# A minibinder for the ribosomal processing cysteine protease Prp

The target is Prp from Eubacteriales: MIRARFYGSSKAWEGFTLEGHAGFEDSGRDVVCAAVSALAQAALGGILDVVEARADYQLCDNGALSIRLSDETDERKREDVHLLCEVLRQSLEGIEHDFGQYLKVSTD

The starting binder is: SRIIEEFDRELEAELAAADFLSEEEKETARYLFRAAFRAEMFLFDLLMERLAGGGDKEIERIINERKEIAKETALRELREYLERMRNQ

The two are predicted to dock like this:
Amino acid sequence: MIRARFYGSSKAWEGFTLEGHAGFEDSGRDVVCAAVSALAQAALGGILDVVEARADYQLCDNGALSIRLSDETDERKREDVHLLCEVLRQSLEGIEHDFGQYLKVSTD
Amino acid sequence: SRIIEEFDRELEAELAAADFLSEEEKETARYLFRAAFRAEMFLFDLLMERLAGGGDKEIERIINERKEIAKETALRELREYLERMRNQ
Repeated sequence: MIRARFYGSSKAWEGFTLEGHAGFEDSGRDVVCAAVSALAQAALGGILDVVEARADYQLCDNGALSIRLSDETDERKREDVHLLCEVLRQSLEGIEHDFGQYLKVSTD
Repeated sequence: SRIIEEFDRELEAELAAADFLSEEEKETARYLFRAAFRAEMFLFDLLMERLAGGGDKEIERIINERKEIAKETALRELREYLERMRNQ
């Protein structure tokens, strides 16, 4: 089971985590993991290198990934990160609709 | 757009060479990677509108560079998945 979790609230996302990669499964989970990981990495690059938001992040060799705003006080940057996270969340929910046995999207 | 066409072409080439996958497995991979890549390009197009809408050529260049990196990352993830499947 791949788990995507979004930090913050539906009005102000601050980041996300992607966890639960089995890494070497030969089932439909492995293809879902690969595609979702590519998408999440693109979002992380957008936050860090395009918005240039202050954030803590981790990108592990096993595909686990997290990013969360840290000490970012620029409201425009916070809005841009929120919008990126909202697009990512909606895109992942679209995948979850068809692949819900392999992907779970949650918010807290 | 040209980067989406380039990605779709590369995706089809990789799947055509993947004779170890069933047609159903190929269709699932095609669907997922195309959907994910289009979402990636939408993220960067949104940033282009918000940050480079006034004609800022440097931010436009940075966003286009990140789009290319995203394409390379997506293709790497695809190739790694295919290699794992080949070795099963």

All structures and binding effects described here are computed, not measured.

## Where binder helices 2 and 3 meet the target

Computed against the starting design, L46->I, G53->A and E77->K together are positive for binding. On helix 3, binder E77 hydrogen-bonds to target Q41, whereas K77 bonds to target S37; both lie against target A38. Binder position 46 only grazes the target, and 53 makes no lasting contact. No swap can be credited alone. All three enter the parent sequence, the best design so far, from which the next variant is made.

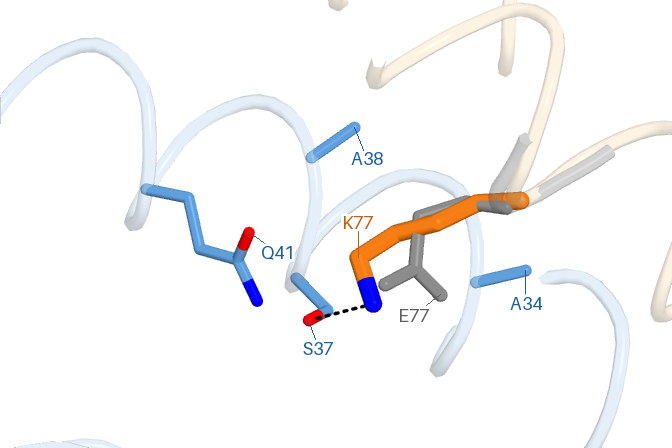
E77->K, with the old side chain gray, the new one orange, and target A34, S37, A38 and Q41 blue. Throughout, dashed lines are the polar contacts of just the one model drawn; the text follows the consensus of the predictions, so the two can differ.

For L32->M, I63->V and R76->Y, the predicted consequence for complex formation is a large loss. Binder M32 keeps leucine's hydrophobic partners, target V31, V32, I95 and F99, and adds target A35. The shorter binder V63 nearly loses target V50, while binder position 76 has no stable partner either way. These modest changes leave the size of the loss unexplained.

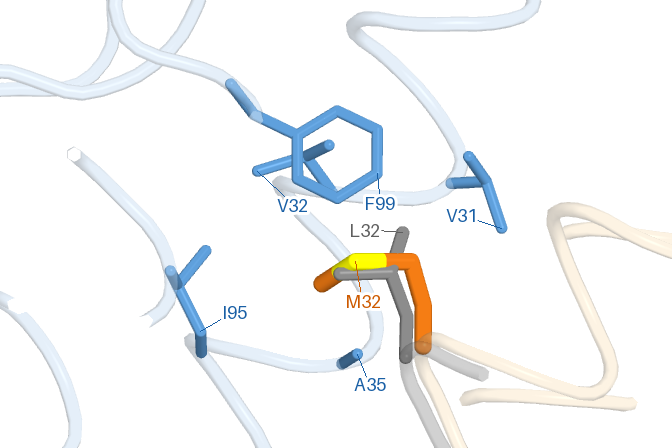
L32->M among target V31, V32, A35, I95 and F99.

Modelling E40->L gives severely impaired binding. Leucine still meets target L39 and A42 but cannot make glutamate's hydrogen bond to the target L39 backbone. Binder A36, A39 and F44 also lose their packing, suggesting that a bulky, branched side chain here disturbs the seating of helix 2.

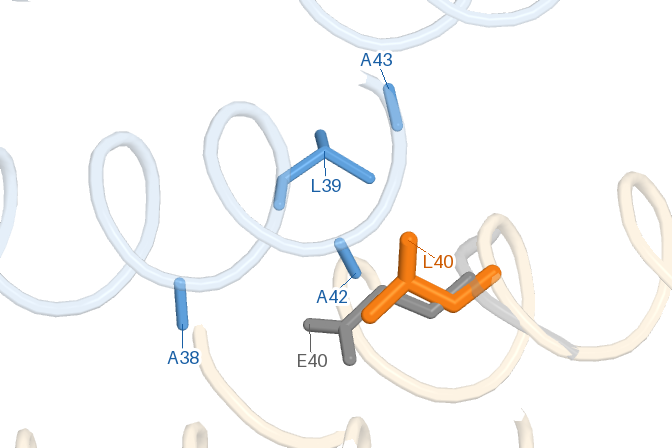
E40->L beside target A38, L39, A42 and A43.

## Helix 1 and the hydrophobic face of helix 2

The R2->E variant is predicted to gain affinity and becomes the parent sequence. Neither side chain at this helix 1 position stays in contact with the target, so the contacts offer no explanation.

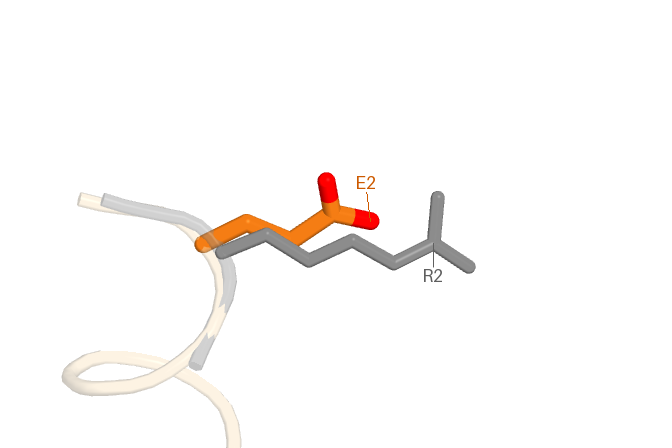
R2->E, with no target residue near enough to draw.

Relative to that parent, L32->D, F44->L and R84->H compute as strongly negative for binding. No reliable bound arrangement emerges, so the new contacts are unknown. In the parent, binder F44 rests on target A42 and binder R84 brushes target D30. Binder L32 has nonpolar surroundings, where burying a charged aspartate is probably costly.

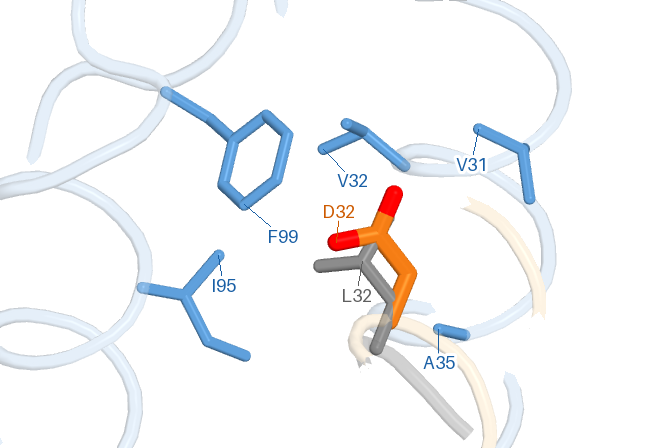
L32->D overlaid on the parent's pose, near target V31, V32, I95 and F99.

With L43->V, L51->F and Y81->F, complex formation suffers a large predicted loss, and again the binder cannot be placed with confidence. The parent's L43 sits among target A43, L84 and V87, its L51 meets target V50, and its Y81 covers target D30 and V31. Valine may be too short to fill the site at 43, though any of the swaps could contribute.

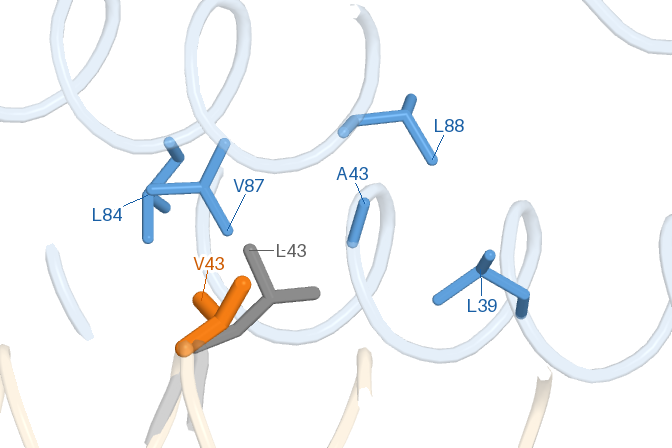
L43->V overlaid on the parent's pose, near target A43, L84 and V87.

The model reports greatly impaired binding for T28->G, R50->H and A70->Y, with no trustworthy pose. The parent's T28 touches target F99, its R50 forms salt bridges with target E79 and D80, and its A70 skims target A42. Each swap is suspect: glycine can loosen a helix, histidine is short and mostly uncharged, and tyrosine needs much more room than alanine.

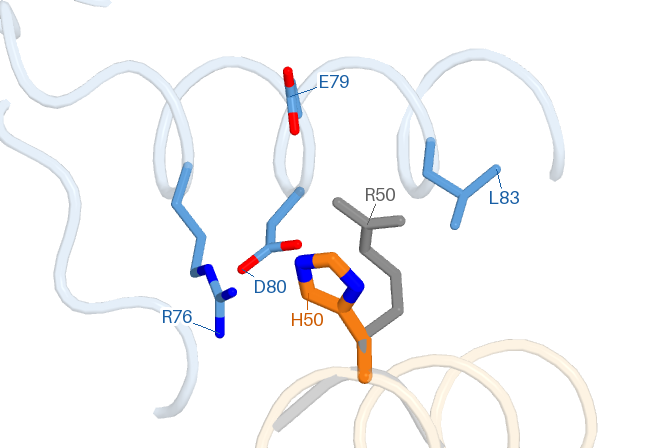
R50->H near target R76, E79, D80 and L83.

The L43->A variant is expected to lose a great deal of affinity. Alanine keeps target V87 but no longer reaches target A43 or L84, and binder A39 and F44 lose their packing too. Because this swap comes alone, it is good evidence that leucine serves as a hydrophobic anchor.

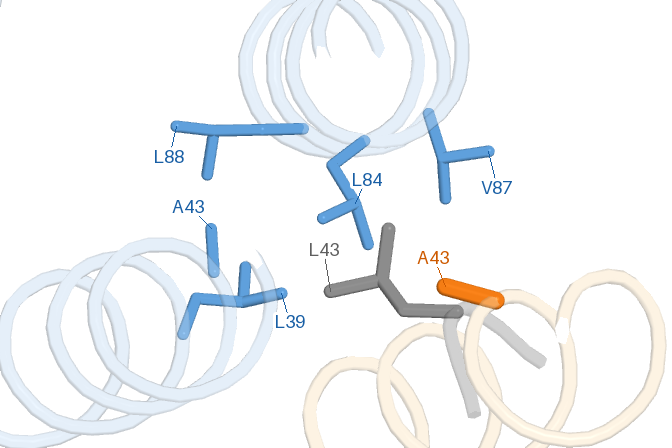
L43->A among target L39, A43, L84, V87 and L88.

## Around target A38 and L39

Computed against the parent sequence, A35->K, E40->A and I46->L are positive for binding, and all are carried forward. Binder K35 reaches target G94 and I95, where alanine has no steady contact; lysine's long hydrocarbon stem suits such packing. The restored binder L46 remains peripheral. Binder A40 gives up the backbone hydrogen bond and only grazes target L39 and A42. That bond thus appears dispensable here, which points to shape as the likelier problem with E40->L.

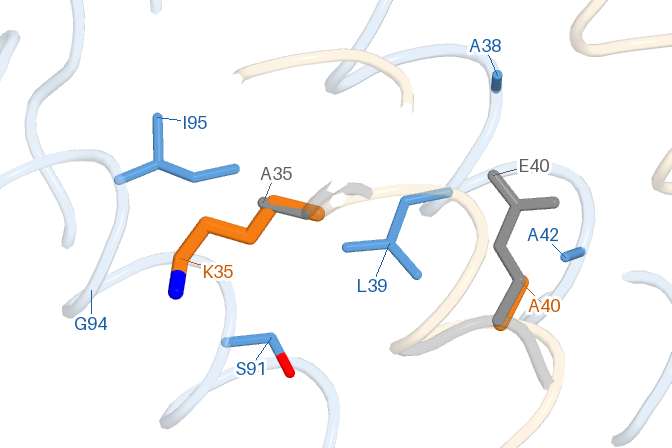
E40->A and A35->K, with target L39, A42, G94 and I95.

L46->F, A74->H and K77->E make essentially no difference to predicted complex formation, so the parent stays. Binder F46 and H74 turn glancing contacts into packing on target L83 and A38, respectively. Binder E77 leaves target S37 and recovers its hydrogen bond to target Q41. Firmer contacts need not add up to a better design.

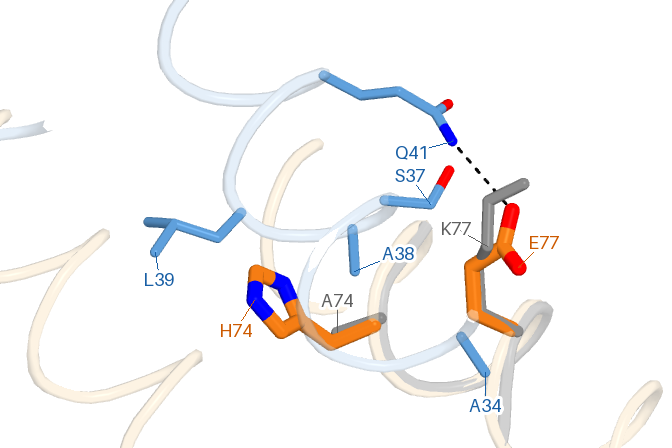
K77->E and A74->H beside target A34, S37, A38 and Q41.

Modelled binding is practically unaltered by A39->V, A74->F and Y81->F, which are not kept. Binder V39 retains target L39 and adds target S91, and binder F74 spreads over target A38 and L39. Binder F81 holds target D30 and V31 as tyrosine does, suggesting that the ring matters more than its hydroxyl.

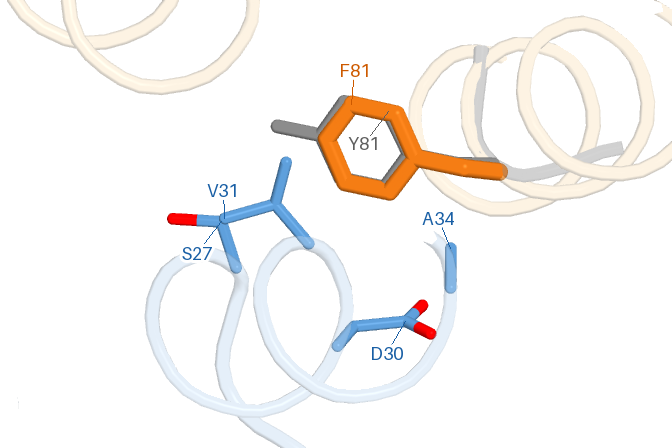
Y81->F beside target S27, D30, V31 and A34.

The variant with A36->W, L51->W and Q88->W is predicted to lose affinity sharply. Where binder A36 touches target A35, tryptophan also extends to residues including target V36, L39, S91 and I95. Binder W51 trades target V50 for a patch around target D80, and binder W88 settles on target F24. Meanwhile, binder Y31 loses its hydrogen bond to target D98. One plausible reading is that the large ring at 36 wedges into a closely fitted region.

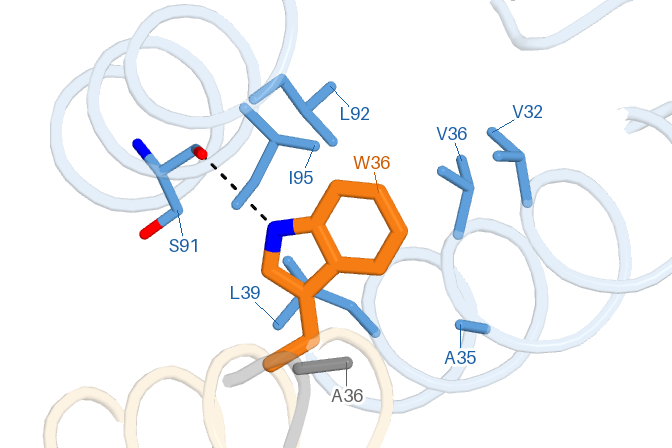
A36->W among target A35, V36, L39, S91, L92 and I95.

## Toward the ends of helix 2

Compared with the parent sequence, L47->I computes as roughly flat for binding and is not adopted. Both isomers contact target V50 and L84, with isoleucine exchanging target G46 for target V51 and D80. This hydrophobic site seems to accept either shape.

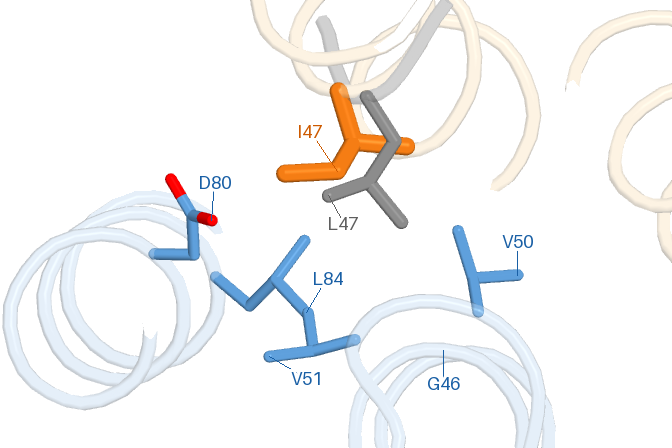
L47->I among target G46, V50, V51, D80 and L84.

The predicted consequence of F33->Y for complex formation is a loss. Both rings lie on target A34 and A35, so the contacts reveal no clear cause. The added hydroxyl may pay to shed water beside these alanines without finding a hydrogen-bond partner.

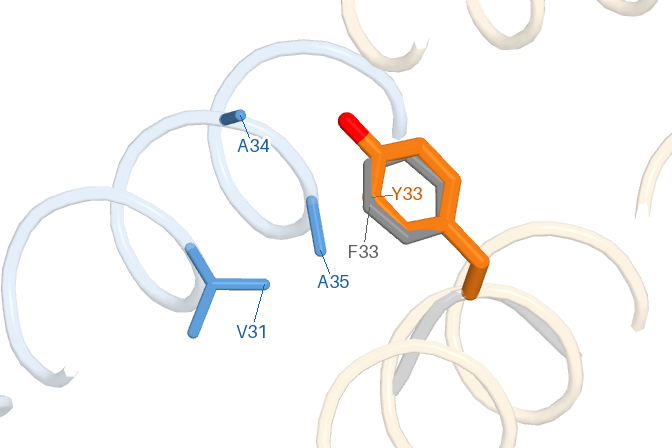
F33->Y beside target V31, A34 and A35.

For R50->K, A74->E and R84->Y, the model indicates impaired binding. Binder K50 preserves the salt bridges to target E79 and D80 but loses arginine's packing on target L83 and its backbone hydrogen bond with target R76. Binder E74 presses closer to target A38 than alanine does, and binder Y84 forfeits the salt bridge to target D30. That lost charge pair may contribute, as may binder L47 and L51 slipping off target G46 and V50, respectively.

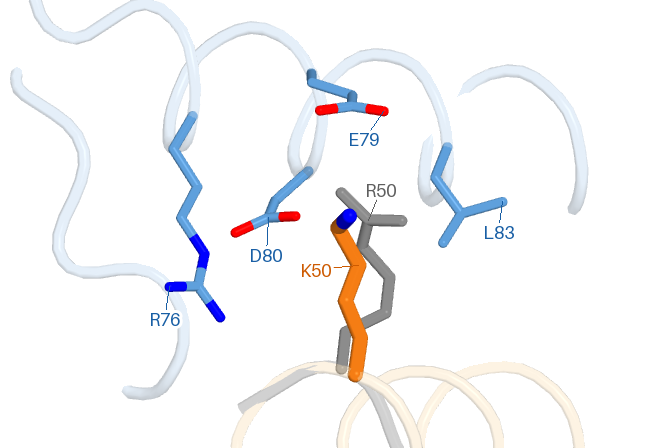
R50->K near target R76, E79, D80 and L83.

The variant with R50->T, L51->W and Y81->F is expected to keep about the parent's affinity and does not replace it. Binder T50 retains the backbone hydrogen bond with target R76 but loses the salt bridges. Binder W51 leaves target V50 for target V51, R76, K77 and D80, hydrogen-bonding to the last, while binder F81 keeps tyrosine's contacts. Either tryptophan compensates or the salt bridges matter little. Its tolerance here also adds suspicion to A36->W in the earlier tryptophan variant.

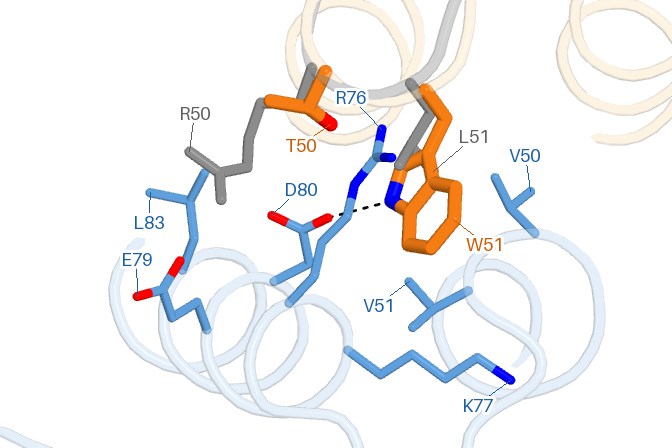
L51->W and R50->T near target V50, V51, R76, E79 and D80.

## The whole interface

The best design carries R2->E, A35->K, E40->A, G53->A and E77->K. It is predicted to bind far better than the start, with a confidently modelled interface.

Its sequence is: SEIIEEFDRELEAELAAADFLSEEEKETARYLFRKAFRAAMFLFDLLMERLAAGGDKEIERIINERKEIAKETALRKLREYLERMRNQ

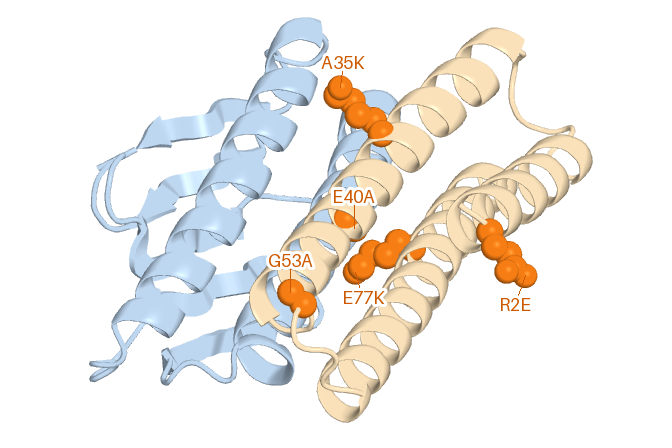
The final complex, with the target pale blue, the binder pale orange, and side chains that differ from the start as orange spheres.

The predictions favor a hydrophobic face on binder helix 2, built from L32, F33, F42, L43, F44 and L47. Single swaps support leucine over alanine at 43 and phenylalanine over tyrosine at 33, while 47 accepts leucine or isoleucine. Between these larger residues, alanine appears to suit binder positions 36 and 40, and lysine at 35 extends the packing to target G94 and I95, though this evidence comes from combined swaps.

Around that core, the favored design pairs binder Y31 with target D98 and sets an aromatic ring at binder 81 against target D30 and V31. Arginines meet the target's acids: binder R50 faces target E79 and D80, binder R66 target D49, and binder R84 target D30. Binder R50 appears replaceable alongside tryptophan at 51.

The predictions argue against shrinking binder L43, putting leucine at 40 or adding a hydroxyl at 33 and, less directly, against charge at 32 or bulk at 36. They favor side chains that fit a closely seated helix over those that merely touch more of the target.